The binder covered a partly hydrophobic surface on a 3CxxC-type domain-containing protein from the fungus Rhizophagus irregularis. This surface joined the target's N-terminal region to a later helix, with charged side chains around its edges.

Target sequence: MEIIRHLVWNDKYRVFGNWGCSSCRKRWRSAYTWISLQKYIEKTPGKRLNRFNDDYIIQKCKKEECGDDGIILSYEHLVLSEDGVEHKRHLCAKCLNNETCLESGTYYGKQK

Starting binder sequence: GPSPETVAQFLEMMREMLEQLARELEAEGASPEERREDAAEFLRSLIRSFRRRFGAEGRRRRRRRSQ

In silico complex, binder last:
């Protein structure tokens, strides 16, 4: 069972996101992706999320010489991992805003 | 405007999320007070999401009218 109360914050919902840079070819995956709760509920595809409409919290490109905005390419519903990975607070926007987040590190991916 | 089916699907998801929250709070043994506060904030988030999708608040013209 998902711990859903920890996945809603600031009108956003936490998902597993696949990201691409807006200006270069860098790609990355992040379990600390926060998309609009409204868009999550209506099952909006990741490619239709608009970074200019506050549809998600923007992550910057991980290539140091770039640093341009990331764009969500797709996302998956998070599922609680039994293996328990420590929550990486420095990657989480909620934790960086000094708010409570999951105490244990958890990695989520959608289960069928 | 959005179809009745679209509104109903959105409300169904909101209901499912609230039911998940309730089960989670019961399983953790949260006090009635903690359960109420957590549920209230969660509900406010869902209502804001509904309004953003279907309500006038997110799409409303922000022109002030004389009072």
């Amino acid at each position: 069972m998902e711990i859903i109360r920890h996945l809603v914050w600031n009108d956003k919902y936490r998902v597993f996101g696949n990201w691409g840079c807006s200006s270069c070819r860098k790609r990355w995956r992040s379990a600390y992706t926060w998309i609009s709760l409204q868009k999550y509920i209506e099952k909006t595809p990741g490619k239709r999320l608009n970074r200019f409409n506050d549809d998600y919290i923007i992550q910057k490109c991980k290539k140091e010489e770039c640093g341009d905005d990331g764009i969500i390419l797709s996302y998956e519903h998070l599922v609680l991992s039994e293996d328990g990975v420590e929550h990486k607070r420095h990657l989480c926007a909620k934790c960086l805003n000094n708010e409570t987040c999951l105490e244990s590190g958890t990695y989520y991916g959608k289960q069928k | 405007g959005p179809s009745p089916e679209t509104v109903a699907q959105f409300l169904e998801m909101m209901r499912e999320m609230l039911e998940q929250l309730a089960r989670e709070l019961e399983a953790e043994g949260a006090s009635p007070e903690e359960r109420r506060e957590d549920a209230a904030e969660f509900l406010r988030s869902l209502i804001r999401s509904f309004r953003r999708r279907f309500g006038a608040e997110g799409r409303r013209r922000r022109r002030r009218r004389s009072q």

The 67-residue minibinder laid two helices across target Ile4, Val8, Tyr13, Leu37 and Ile41, with salt bridges to target Arg5, Asp11 and Glu42. All structures and effects described here are unverified predictions from a structural model, not measurements. Each step substituted binder residues in the parent, the best design so far, and only improvements were carried forward.

## Step 1: F10I+D38S

Binder Phe10, in the first helix, lay against target Gln38, Ile41 and Glu42, while Asp38, in the second, grazed target Arg5. The pair was predicted to be very harmful. The model could no longer place the binder reliably. Isoleucine may have covered too little of the target helix, though either substitution could have been responsible.

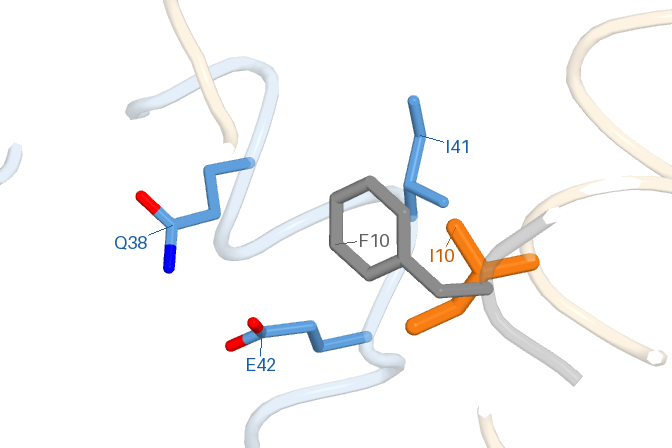
F10I is shown beside target Gln38, Ile41 and Glu42, with the old side chain gray, the new one orange and target residues blue. Dashes in these pictures mark polar contacts in a single prediction; some don't hold up in repeat predictions, and the text doesn't count them.

## Step 2: Q20F+S45I

Gln20, in the binder's first helix, rested on target Ile4, and Ser45, in the second, brushed target Val8, Asp11 and Leu37. The predicted effect was strongly negative, and no dependable complex emerged. Two larger hydrophobic side chains may have been more than the interface could accommodate.

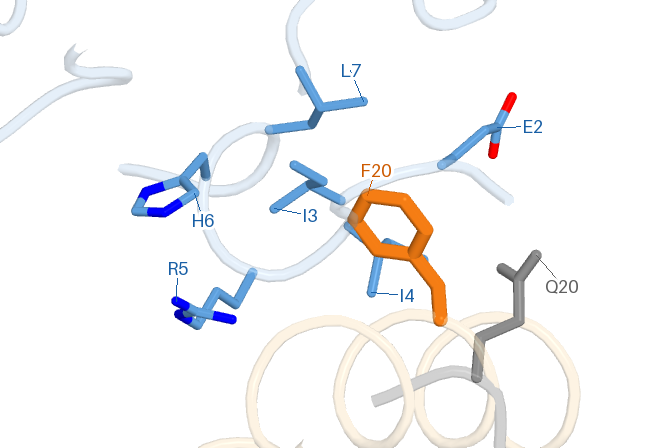
Q20F is laid onto the parent's pose near target Ile3, Ile4 and Arg5.

## Step 3: E24D+R53M

Binder Glu24 touched target Ile3, hydrogen-bonded to the backbone of Ile4 and Arg5, and formed a salt bridge with Arg5. Binder Arg53 contacted target Gln38 and paired with Glu42. Replacing both was predicted to be highly deleterious, leaving the binder's position uncertain. Aspartate has less reach and methionine has no charge, so both polar anchors may have suffered.

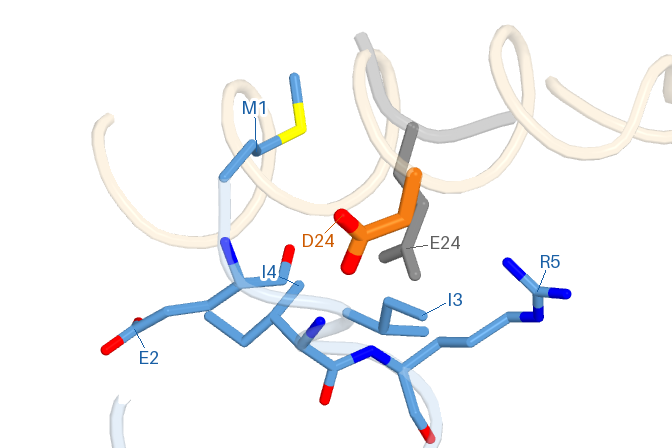
E24D is overlaid on the parent's pose beside target Ile3, Ile4 and Arg5.

## Step 4: M17F+R52W

Binder Met17 sat among target Ile4, Tyr13 and Ile41, and Arg52 leaned on target Gln38. These substitutions had a large negative predicted effect and gave no trustworthy pose. Rigid rings might fit poorly where flexible chains had been, but their separate effects were unknown.

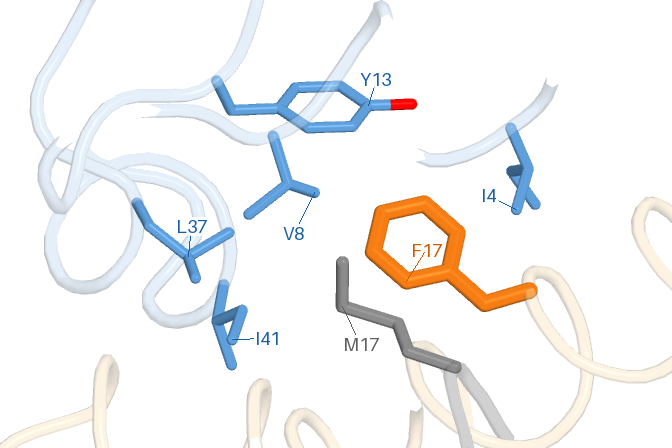
M17F is shown among target Ile4, Tyr13 and Ile41.

## Step 5: D38N+S49A

Binder Asp38 had only slight contact with target Arg5. Binder Ser49 touched target Leu37 and Gln38 and hydrogen-bonded to the latter's backbone. This combination was predicted to be beneficial and became the parent.

Asn38 still skimmed Arg5, and Ala49 kept both neighbors without the hydrogen bond. Binder Met13 also gained contact with target Tyr40. Alanine favors helices and suits a leucine neighbor, which may have helped, but the credit belonged to the pair.

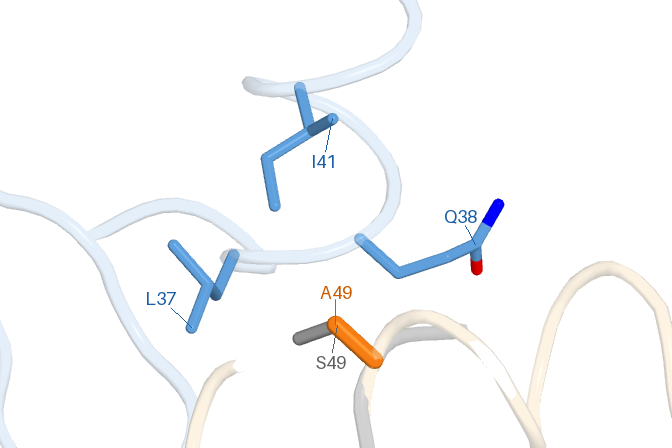
S49A is shown next to target Leu37, Gln38 and Ile41.

## Step 6: Q20W+L25W

In the binder's first helix, Gln20 contacted target Ile4 and Leu25 just reached target Arg5. Introducing two tryptophans was predicted to be severely harmful. The model found no convincing arrangement, perhaps because the large rings crowded the target's N-terminal region.

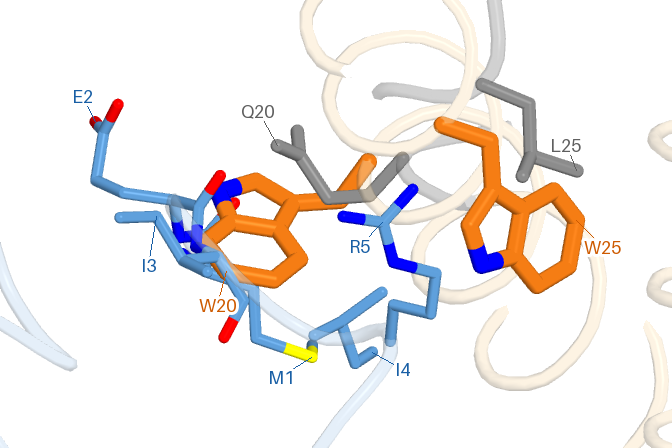
Q20W+L25W is superimposed on the parent's pose near target Ile3, Ile4 and Arg5.

## Step 7: F42R

Phe42, in the binder's second helix, nestled against target Ile4 and Val8. With arginine there, the predicted effect was sharply negative and the placement became unreliable. A charged group was probably a poor partner for these hydrocarbon side chains, which cannot replace the water it gives up on burial.

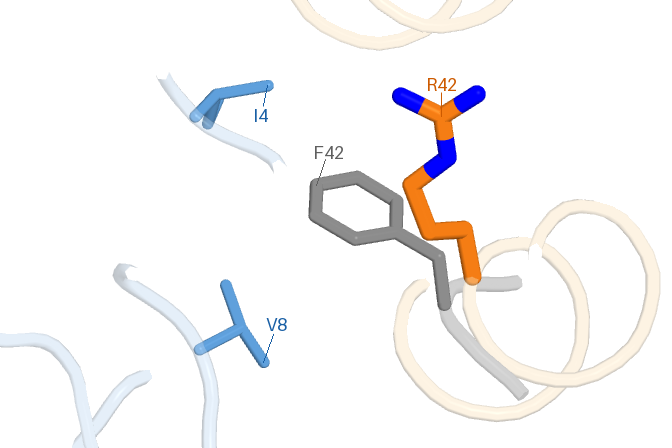
F42R is laid onto the parent's pose beside target Ile4 and Val8.

## Step 8: Q20L

Binder Gln20, which rested on target Ile4, was now changed alone. Leucine was predicted to be strongly deleterious, with no well-defined complex. Leucine would ordinarily suit an isoleucine neighbor, so the contacts did not explain this result. Glutamine's polar tip or unbranched stem may have mattered.

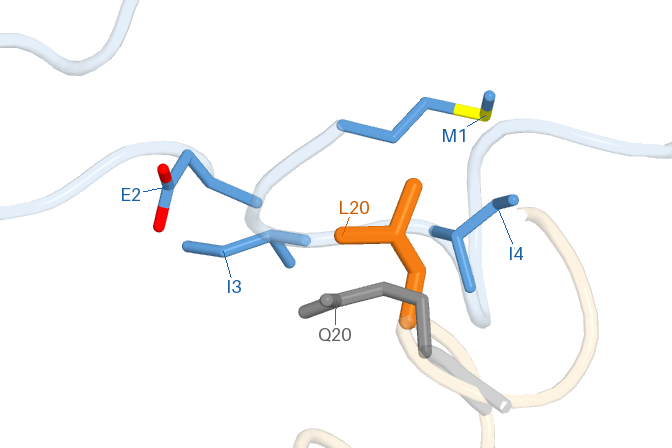
Q20L is overlaid on the parent's pose near target Ile3 and Ile4.

## Step 9: A49F+R52Q

Binder Ala49 lay against target Leu37 and Gln38, and Arg52 also touched that glutamine. The predicted effect was large and negative, and the binder had no clear position. A phenyl ring may not have fitted where a methyl group had sufficed, although losing the arginine could also have contributed.

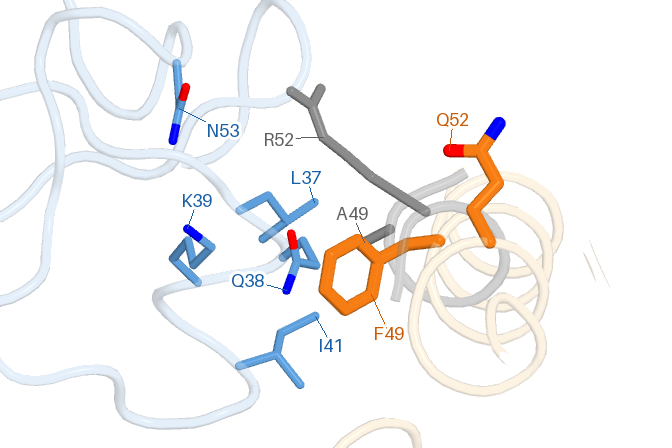
A49F+R52Q is placed on the parent's pose near target Leu37, Gln38 and Ile41.

## Step 10: F10Q

Binder Phe10 spanned target Gln38, Ile41 and Glu42. Glutamine in its place was predicted to be very harmful and yielded no reliable complex. Together with the isoleucine variant, this suggested that the broad aromatic face mattered, since it could cover both Ile41 and the hydrocarbon stems of its polar neighbors.

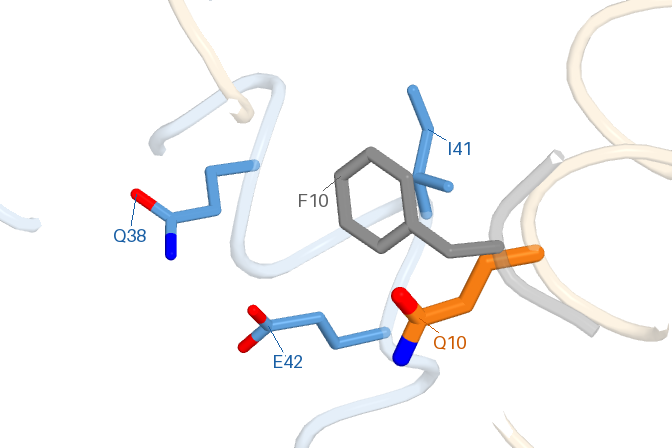
F10Q is shown beside target Gln38, Ile41 and Glu42.

## Step 11: R35Q+A49T

Binder Arg35 had no persistent target contact, whereas Ala49 met target Leu37 and Gln38. Together the substitutions were predicted to be highly deleterious, and the pose was unresolved. Threonine branches close to the backbone and may have crowded the site or weakened the helix. An indirect effect of R35Q remained possible.

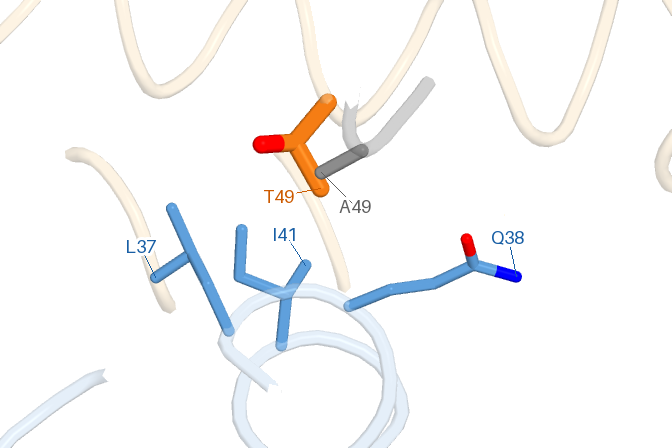
A49T is shown next to target Leu37, Gln38 and Ile41.

## Step 12: F10V+E24I

Binder Phe10 covered target Gln38, Ile41 and Glu42, while Glu24 touched target Ile3 and hydrogen-bonded to the backbone of Ile4 and Arg5. A strongly negative effect was predicted, with no credible placement. Valine offers little surface and isoleucine's side chain cannot form hydrogen bonds, so either loss could have accounted for it.

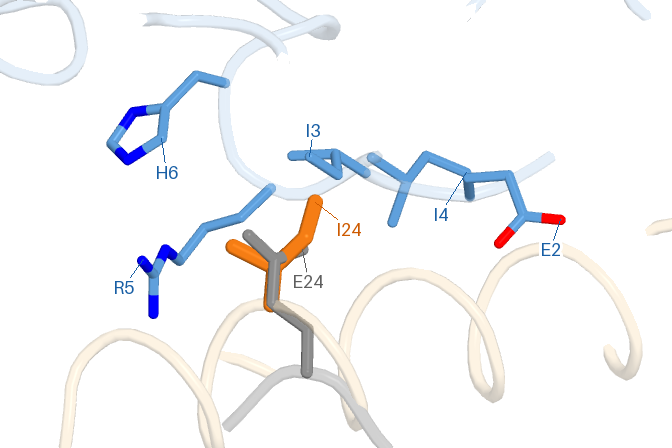
E24I is superimposed on the parent's pose near target Ile3, Ile4 and Arg5.

## Step 13: Q20A+S45I

Binder Gln20 lay on target Ile4, and Ser45 lightly touched target Val8, Asp11 and Leu37. This pair was predicted to be harmful, though less so than the earlier variants that lost their pose.

The binder shifted, bringing Ala20 and Leu21 against target Leu7 and Ile45 against Val8. Binder Met13 reached target Lys43, and Glu24 hydrogen-bonded to target His6. However, Phe10 lost target Gln38 and Glu42, and Met17 lost target Ile4. The new contacts apparently did not make up for those losses.

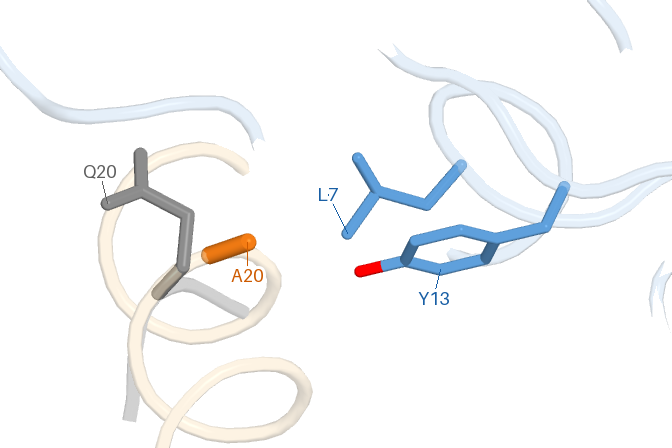
Q20A is shown near target Leu7 and Tyr13, with the old binder laid onto the new pose.

## Step 14: E24Q

Binder Glu24 contacted target Ile3 and accepted hydrogen bonds from the backbone of Ile4 and Arg5. Despite its similar shape, glutamine was predicted to be severely deleterious, and the model settled on no dependable pose. With the aspartate and isoleucine variants, this suggested a need for both charge and reach. A carboxylate can accept backbone hydrogen bonds through both oxygens, whereas an amide has only one.

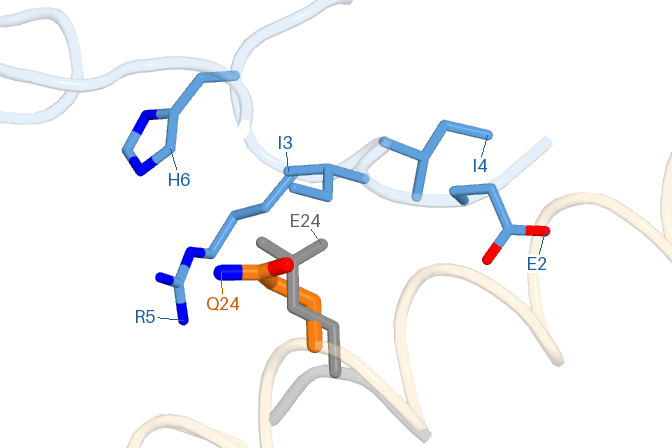
E24Q is laid onto the parent's pose beside target Ile3, Ile4 and Arg5.

## Step 15: M13Y

Met13, in the binder's first helix, rested against target Tyr40 and Ile41. The predicted effect of tyrosine was markedly negative, leaving the complex ill-defined. Its ring may have been too bulky to sit so close to the target helix.

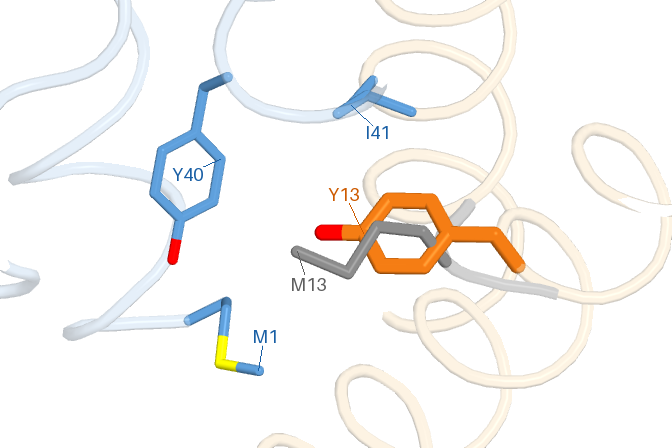
M13Y is shown near target Tyr40 and Ile41.

## Step 16: M17I

Binder Met17 bridged target Ile4, Tyr13 and Ile41. Isoleucine was predicted to be very harmful here. It retained only Ile41, probably because a shorter, branched chain could not span the patch. As with phenylalanine earlier, hydrophobicity without methionine's flexible reach seemed insufficient.

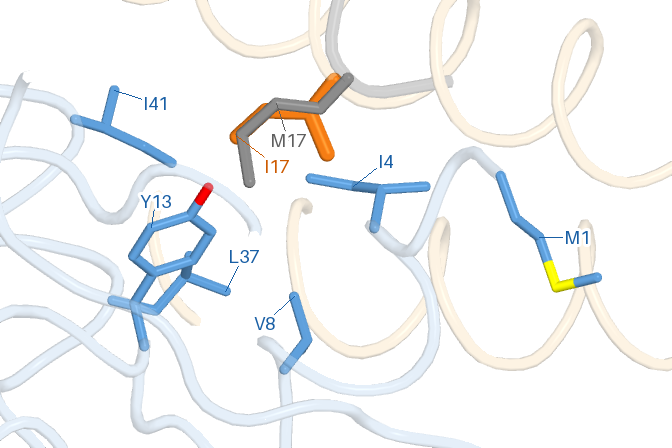
M17I is shown among target Ile4, Tyr13 and Ile41.

## Step 17: R53K

Arg53, in the binder's second helix, touched target Gln38 and formed a salt bridge with Glu42. Although lysine kept the charge, its predicted effect was strongly negative. Lys53 still met Gln38 and binder Glu28 gained target Ile3, but the salt bridge disappeared. Arginine's longer reach and broad charged tip were probably needed to engage Glu42.

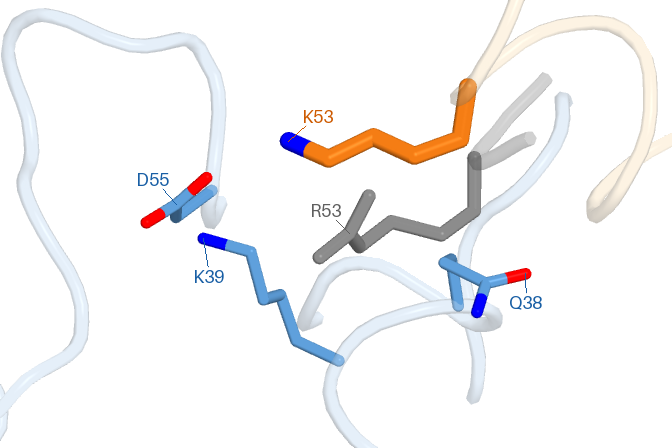
R53K is shown near target Gln38, Lys39 and Asp55, with the old binder laid onto the new pose.

## Step 18: M13N

Binder Met13 contacted target Tyr40 and Ile41. Asparagine was predicted to be helpful, and this substitution was kept.

Asn13 stayed against Ile41 and hydrogen-bonded to its backbone as the pose shifted. Binder Glu16 gained a salt bridge with target Lys43, while Gln20 touched target His77 and Glu24 hydrogen-bonded to it. Met17 and Gln20 left target Ile4, and Leu21 left target Arg5. A compact amide may have allowed a fit that methionine and tyrosine could not, so the benefit probably extended beyond its own hydrogen bond.

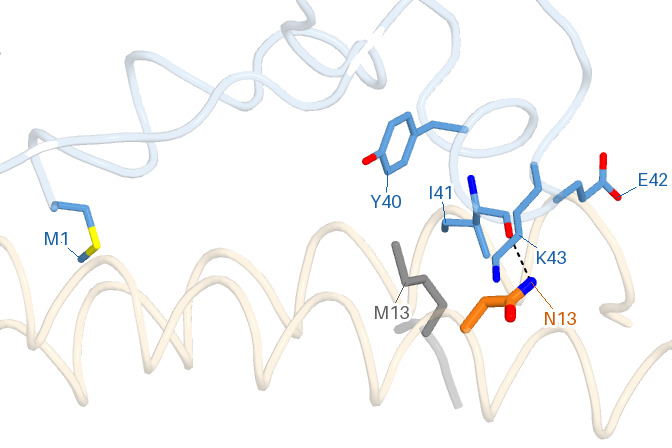
M13N is shown beside target Tyr40, Ile41, Glu42 and Lys43.

## What the target favored

The best design carried M13N+D38N+S49A. It had a confidently modelled interface and was predicted to be a large improvement on the start.

Final binder sequence: GPSPETVAQFLENMREMLEQLARELEAEGASPEERRENAAEFLRSLIRAFRRRFGAEGRRRRRRRSQ

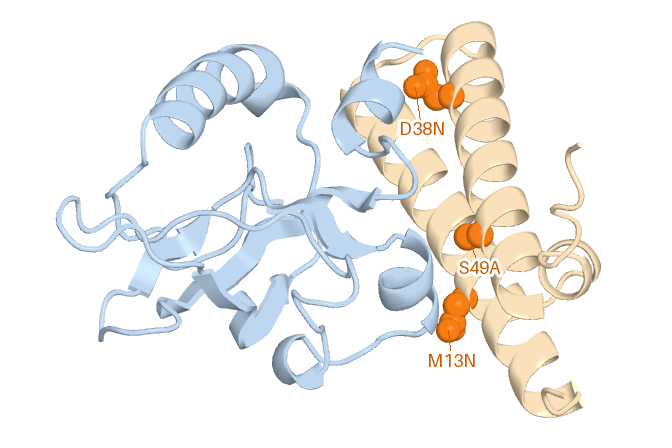
The final complex is shown with the target pale blue, the binder pale orange and side chains that differ from the start as orange spheres.

The predictions favored a hydrophobic center with particular shapes. Binder Phe10 supplied an aromatic face for target Gln38, Ile41 and Glu42, and flexible Met17 ended up among target Tyr13, Tyr40 and Ile41. Binder Phe42 covered target Ile4, Val8 and Tyr13. Small Ala49 sat against target Leu37, though position 49 was only varied in pairs.

Around that center, the predictions favored well-placed polar groups. Binder Asn13 and Asn38 hydrogen-bonded to the backbone of target Ile41 and Ile4, respectively, while Gln20 and Glu24 met target His77. Binder Glu16, Arg48 and Arg53 paired with target Lys43, Asp11 and Glu42, in that order.

The changes to avoid, as modelled before the final shift in pose, were smaller side chains at binder position 10, a positive charge at 42, hydrophobic replacements at 20, and an aromatic ring at 13 or, less certainly, added bulk at 49. Even the conservative M17I, E24Q and R53K were strongly disfavored, suggesting that reach and hydrogen-bond geometry mattered as much as chemical class.